# Substitutions in a minibinder against a pseudouridine synthase

A phenylalanine on a target loop, touched by both a loop and a helix of the binder, marks the site studied here. Beside it lie acidic side chains and a stretch of largely nonpolar strands. The target is a pseudouridine synthase from Gammaproteobacteria, possibly a single domain of the protein, and the binder is a helical miniprotein of 65 residues. All structures, and all verdicts on whether binding rises, falls or holds, are computed rather than measured.

Target sequence: AGQEMSKTYHAIVRGWREEAGELDYALKVELDKIADKFASQEKEAQDAITLYKPLAKVEVPYSTGKFPTTRYGLMELKPKTGRKHQLRRHMAHLRHPIVGDTTHGDGKHNKLFREEFDAPRLLLHASELRFVHPYTQQEVVIRA

Starting binder: SSSILEFILPHFKSLRGARRFVELQIALLRDKIERGYDTEEVRRYLREAEEILEEIIREERRRRR

The predicted pose of the binder on its target:
């Protein structure tokens, strides 16, 4: 086998989750217009696996619905596969959409972060990449 | 070792936004304690949030030097 990579992301998501876990949930291929010329017409789901770990719970005194406060979590995410928008799709599947996600998220939460917290982007950050260098055979850790 | 702050800060365009986010959590947790929801869990979250705020303030000072 060739080089193996380990990628770690951190995200701010809607809601609280108590336990770490593994989501093994296949994702259908999402095609764009350029890719449609070359892609199979079959829409098969592809294996997708994400490890998730709640790191912190946050609650703020803003209402975005029936409740007077809103809950967010800091989540550590380790994708074991690399499907298109995998982390966004997997977190939405768990009912913890990533804040700032305009496709899978909730605009009220995105607006709150944009307007109150100066956070107008998708709140998903690649924080670490680990791999074994093919020539030195030493582990390389890149953090951002 | 690793600070929760290092995983929070990249989401915000400014330390001011991050500070606002953490200050609101602290205010809510203090209000819960004052209103009688004084549990070890709430106090733990408050301590963690206060530590994060202190780190943000130190980083604000560092960037102004």

In the starting model, the binder's first helix lies across the target's strands, the following loop meets the target loop around that phenylalanine, F117, and the second helix reaches from there to target residues V58 to Y62. Each mutant is made from the best design so far and compared with it. Substitutions always refer to the binder.

Mutant 1. With I4Y/P10K/G17F, the binder is predicted to hold the target far less firmly. Originally, I4 and P10 of the first helix touch target L74 and H125, while G17 of the second grazes target F117 and D118. No reliable placement emerges for the mutant. A ring replacing glycine may crowd the target loop, but any of the substitutions could be responsible.

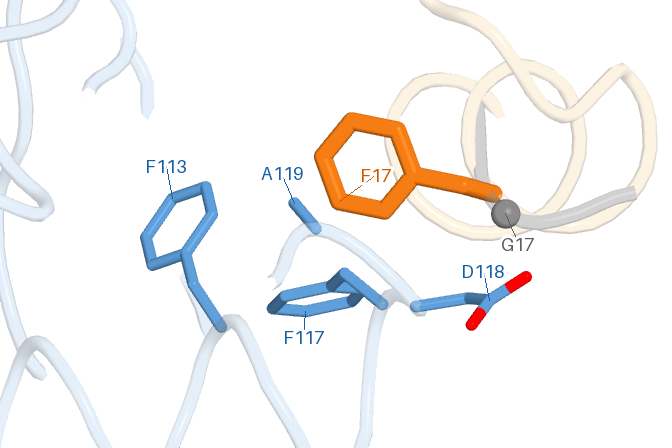
G17F near target F113, F117, D118 and A119, with the old side chain gray, the new one orange and target residues blue. Here and below, any dashes link polar atoms that lie close in one sampled model; the text goes by what most predictions agree on, which may be fewer bonds.

Mutant 2. If H11V/R20Y/L24F is applied, predicted binding drops steeply. H11 normally nestles among target A11, I12, L123 and L124. R20 forms a salt bridge with target E116, and L24 rests against target P61, Y62 and F117. The mutant gives up a positive charge and adds bulk to the second helix. Its position on the target is uncertain, and the effects cannot be separated.

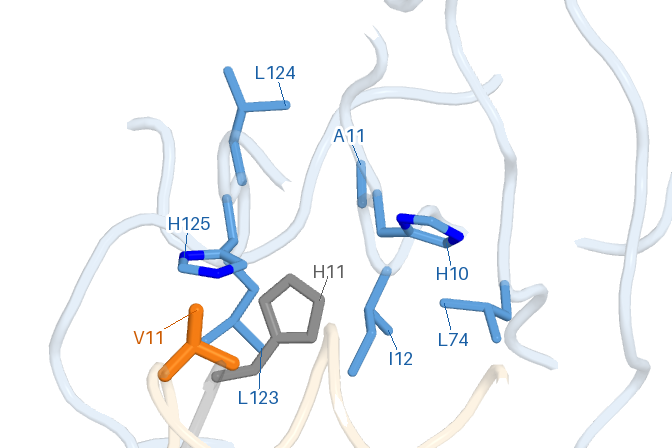
H11V among target H10, A11, I12, L123 and L124.

Mutant 3. The interface with H11T alone is likely about as good as that of the best design so far. Of histidine's target neighbors, the smaller threonine keeps only L123. Binder K13 loses its backbone hydrogen bond to target D118, but binder F12 gains one to target R121, which may compensate. The starting design is retained.

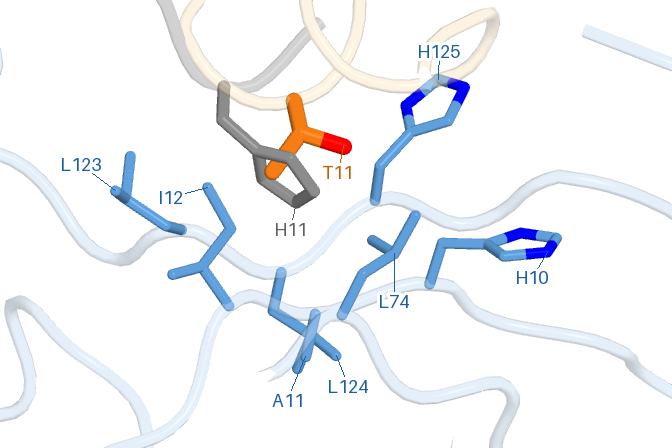
H11T beside target A11, I12, L123 and L124.

Mutant 4. Carrying K13Q, the binder is expected to attach more firmly. Like lysine, glutamine at this loop position touches target D118 and P120 and bonds to D118 backbone to backbone. The unchanged contacts do not explain the gain, although removing a positive charge near target R121 might help. K13Q is carried forward.

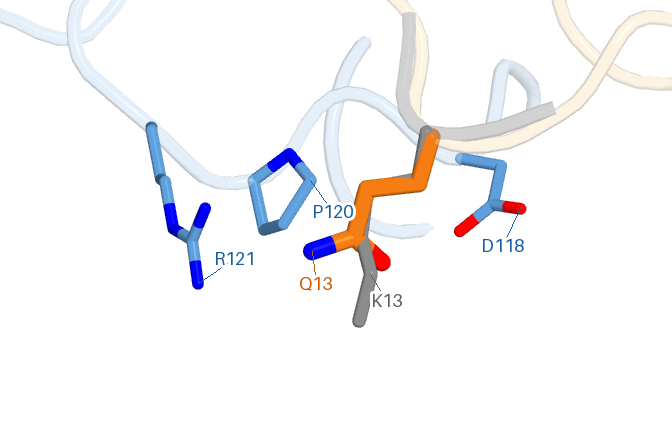
K13Q with target D118, P120 and R121.

Mutant 5. With F7W/Q13L/R20Q, the modelled hold on the target is much weaker. F7 of the first helix had fitted against target H10, L55 and L74, where tryptophan would need more room. Leucine makes position 13 nonpolar, and glutamine at 20 cannot form the salt bridge to target E116. No trustworthy complex is obtained to distinguish these possible causes.

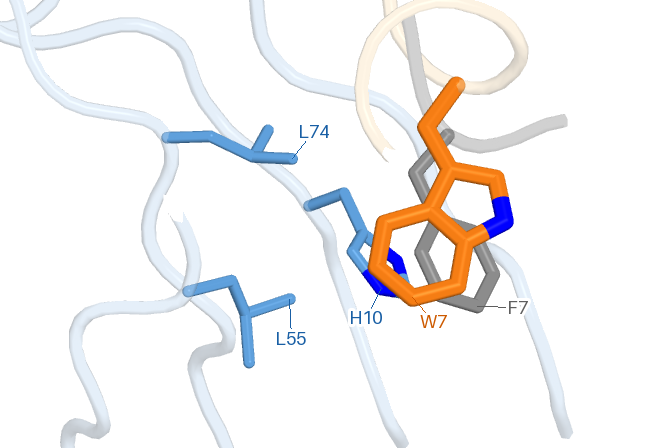
F7W next to target H10, L55 and L74.

Mutant 6. If A18I is introduced, computed binding falls sharply. A18, in the second helix, only brushes target F117, yet this single substitution leaves the binder without a dependable placement. A bulky, β-branched side chain may disturb the binder's own packing and so misalign the residues that do meet the target.

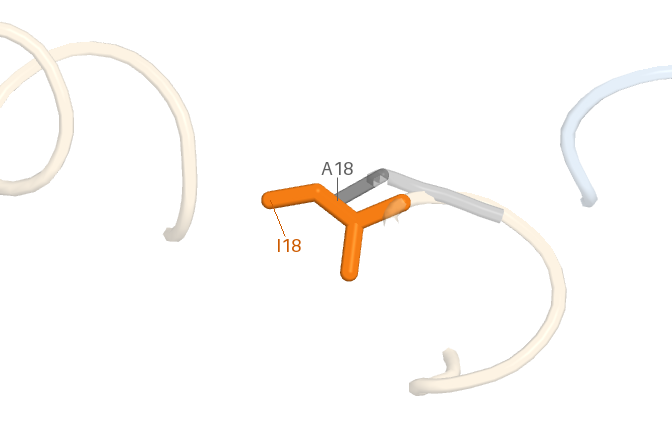
A18I, with no target residue close enough to be drawn.

Mutant 7. The predicted interface with S3R is better than that of the best design so far. Serine, near the start of the first helix, has no lasting target contact, and arginine comes close to target R143, a pairing that should repel. Elsewhere, binder H11 gains a hydrogen bond to the backbone of target H10, while binder Y45 leaves target K57. The benefit may be indirect, since arginine's own contact does not account for it. S3R is kept.

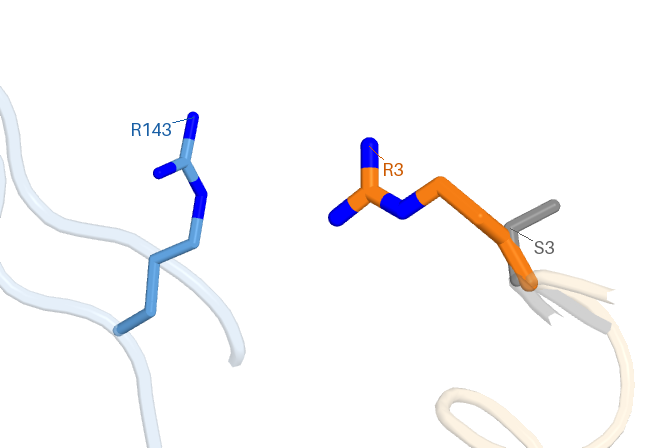
S3R near target R143.

Mutant 8. Carrying P10K, the binder is predicted to attach far less firmly. Proline lies against target H125, whereas lysine hydrogen-bonds to the backbone of target A144. Nearby, binder F7 trades target L55 for I12 and L123, and binder I8 loses target L74. The new bond apparently fails to repay this rearrangement of the first helix.

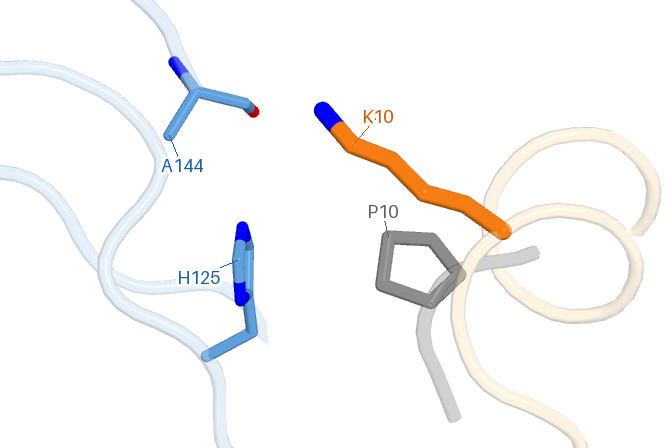
P10K with target H125 and A144.

Mutant 9. With F7L, the binder is expected to hold the target about as firmly. Leucine preserves contact with target H10 and L74 but no longer reaches L55. This suggests that a smaller nonpolar side chain can do most of the ring's work. With no clear gain, F7 stays.

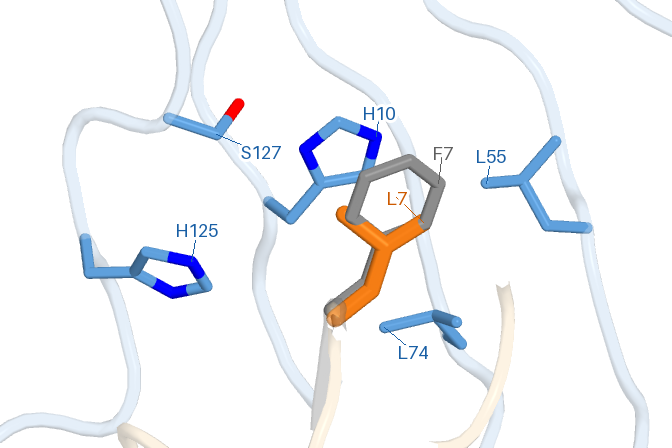
F7L facing target H10, L55 and L74.

Mutant 10. If R16V is applied, predicted binding goes down substantially. R16, early in the second helix, only skims target D118, and valine makes no persistent contact. Binder H11 loses its bond to target H10, though binder P10 gains a backbone bond to target R121. Valine may cost a loose attraction to the acidic loop, and its β-branching is generally unfavorable in helices.

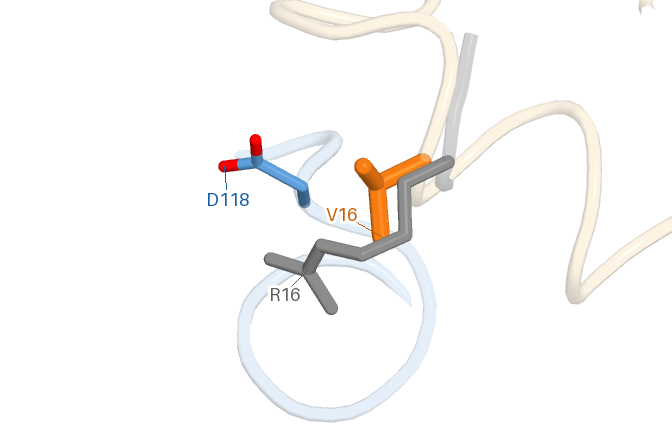
R16V near target D118.

Mutant 11. The interface with R3A is likely far worse than that of the best design so far. Alanine removes the like-charge approach to target R143 and makes no stable contact itself. Binder I4 loses target L74 and binder L28 loses target T69, while binder Y45 gains contacts with target A56 and K57. Arginine thus outperforms both small residues at position 3, for reasons the contacts leave unclear.

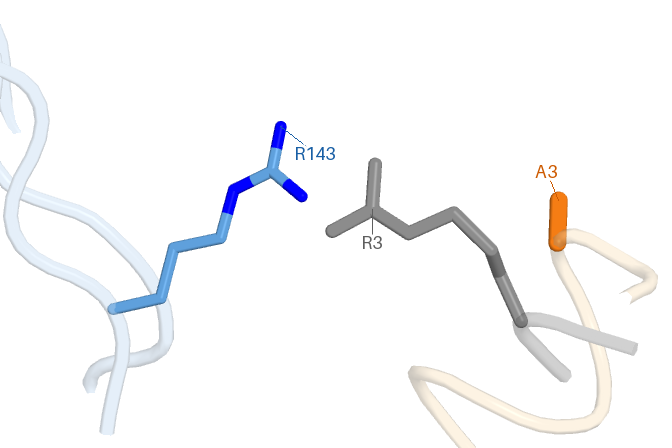
R3A near target R143.

Mutant 12. Carrying F12L, the binder is expected to attach much more weakly. The loop phenylalanine spans target I12, F117 and A119, but leucine reaches only F117. The binder shifts, and its F7 and I8 lose target L55 and L74, respectively. The broad ring probably fills a space that leucine cannot, helping to fix the binder's orientation.

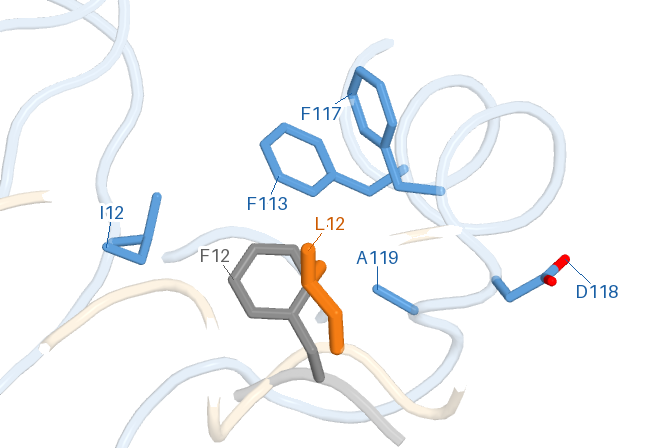
F12L among target I12, F113, F117 and A119.

Mutant 13. With R16K/L24A/Q25D, the binder is predicted to hold the target more firmly. All three lie in the second helix. Lysine keeps the charge at 16 but loses the slight touch on target D118. Alanine at 24 exchanges target P61 for V60 while keeping F117. Aspartate at 25, like glutamine, touches target V58 and hydrogen-bonds to the backbone of E59. Binder R20 also gains a bond to the backbone of target E116. Smaller side chains may let the helix settle closer, but no single substitution can be credited. All three are carried forward.

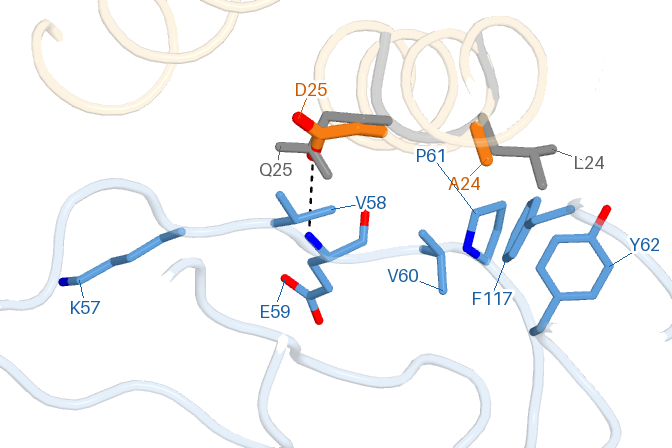
L24A and Q25D with target V58, E59, V60, P61 and F117.

Mutant 14. If F7L/P10K/H11T is applied, computed binding stays roughly flat, and the mutant is set aside. In the first helix, leucine again loses target L55, and threonine keeps only target A11 and L123. Lysine bonds to target A144, this time also retaining H125. The binder's loop gives up its bond to target D118 for one to R121. P10K was very costly alone, so its effect appears to depend on the surrounding sequence.

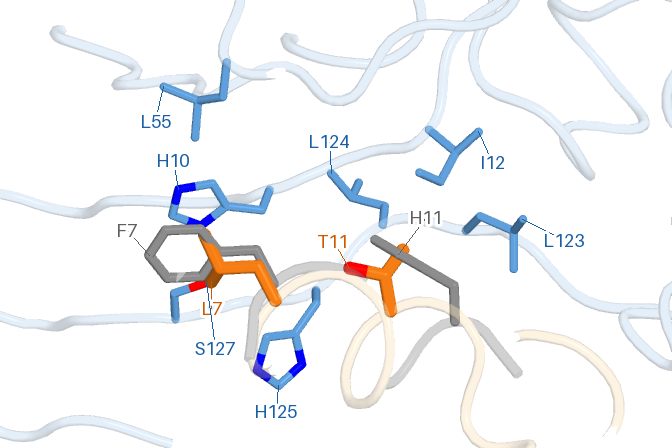
H11T and F7L with target H10, I12, L55, L123 and H125.

Mutant 15. The modelled interface with P10V/A24G/L28R is far worse than that of the best design so far. Valine retains proline's contact with target H125, but glycine loses alanine's fit against target V60 and F117. Arginine at 28 gains a salt bridge to target E59 while giving up leucine's contacts with V60 and P61. Lost nonpolar contact and a more flexible second helix may outweigh the bridge, though neither is tested alone.

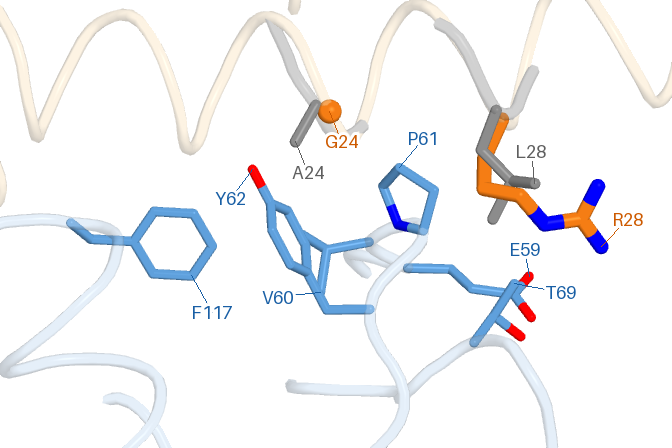
L28R and A24G with target E59, V60, P61, T69 and F117.

Mutant 16. Carrying H11T alone, the current binder is predicted to attach less firmly. Threonine touches target I12 and L123 but loses A11, L124 and the hydrogen bond to H10. The binder's loop again swaps target D118 for R121. The same substitution was neutral in mutant 3, perhaps because histidine then had no bond to target H10 to lose.

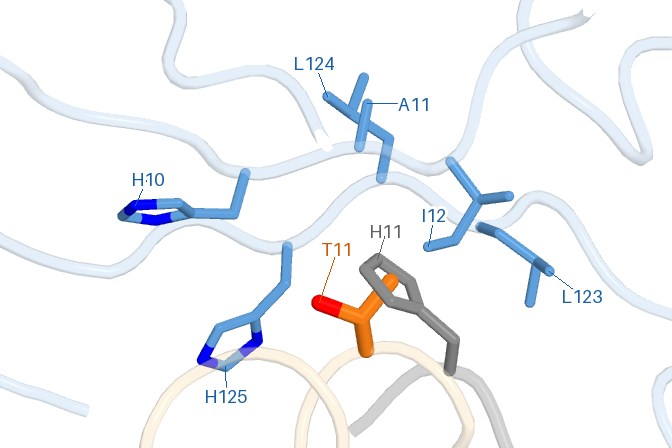
H11T with target H10, A11, I12, L123 and L124.

Mutant 17. With S14N, the expected hold on the target is far weaker. Both residues at this loop position hydrogen-bond to target D118, but with asparagine, binder H11 loses its bond to target H10 and binder F12 loses target I12. The larger side chain may keep its own bond at the price of displacing its neighbors.

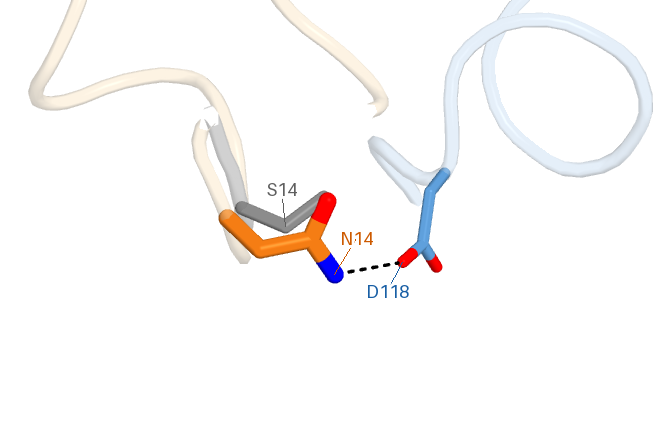
S14N beside target D118.

Mutant 18. If R20K/D25Q/L28Q is applied, predicted binding is essentially unchanged, and the mutant is not adopted. Lysine preserves the salt bridge to target E116 and touches F117, but lacks arginine's bond to the E116 backbone. Glutamine at 25 keeps aspartate's contacts, while glutamine at 28 retains only target E59. Leucine's wider contact therefore seems dispensable in this combination.

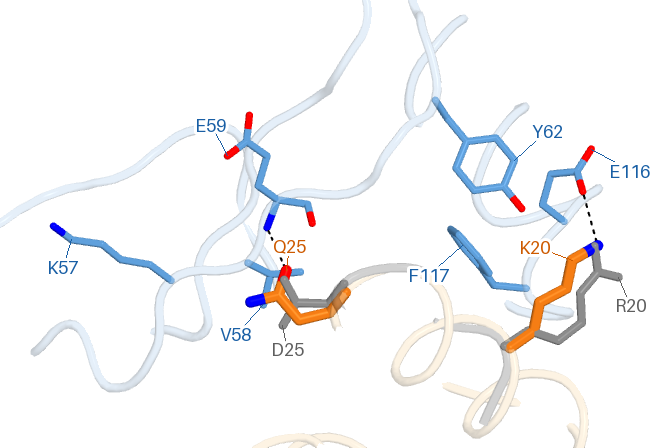
D25Q and R20K with target V58, E59, E116 and F117.

Mutant 19. The interface with R20E/A24V/D25L is likely much poorer than that of the best design so far. Glutamate replaces the positive partner of target E116 with a negative one. Valine adds bulk where alanine meets target V60 and F117, and leucine removes the polar side chain beside target E59. Each could contribute, but the complex is too uncertain to show which does.

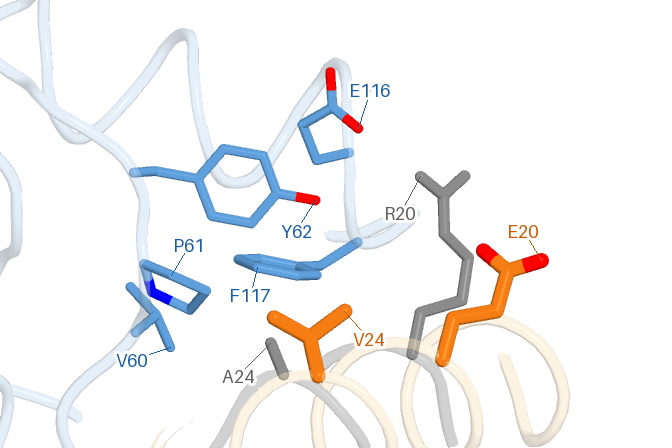
A24V and R20E laid onto the earlier design's pose, with target V60, P61, Y62, E116 and F117.

The best design overall is mutant 13, which carries S3R/K13Q/R16K/L24A/Q25D. It is predicted to bind far better than the starting design, with a confidently modelled interface.

Final binder: SSRILEFILPHFQSLKGARRFVEADIALLRDKIERGYDTEEVRRYLREAEEILEEIIREERRRRR

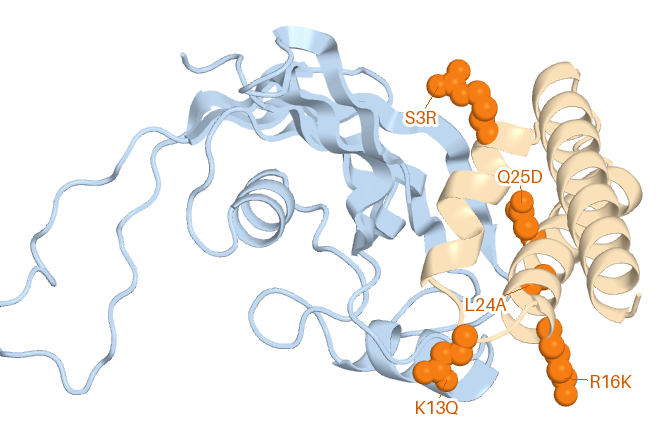
The final complex, with the target pale blue, the binder pale orange and the side chains that differ from the start as orange spheres.

The predictions favor a nonpolar center around target F113 and F117, covered by binder F12 and F21. The ring at 12 appears important, while F21 is never varied. On the target's strands, they favor phenylalanine or leucine at binder position 7, proline at 10, and histidine at 11 to bond with the backbone of target H10. Against the target's D118 loop, they prefer glutamine at 13 and the small hydrogen-bonding serine at 14. Arginine at 3 is also favored, although its role is unexplained.

Along the second helix, the better-ranked designs keep positive residues at 16 and at 20, the latter facing target E116. The best pairs alanine at 24 with a polar residue at 25 that bonds to the backbone of target E59, though the evidence for positions 20, 24 and 25 comes only from combined substitutions. The predictions argue against β-branched residues at 16 and 18, against shrinking residue 12 or enlarging residue 14, and against gaining a polar contact at the expense of the surrounding fit.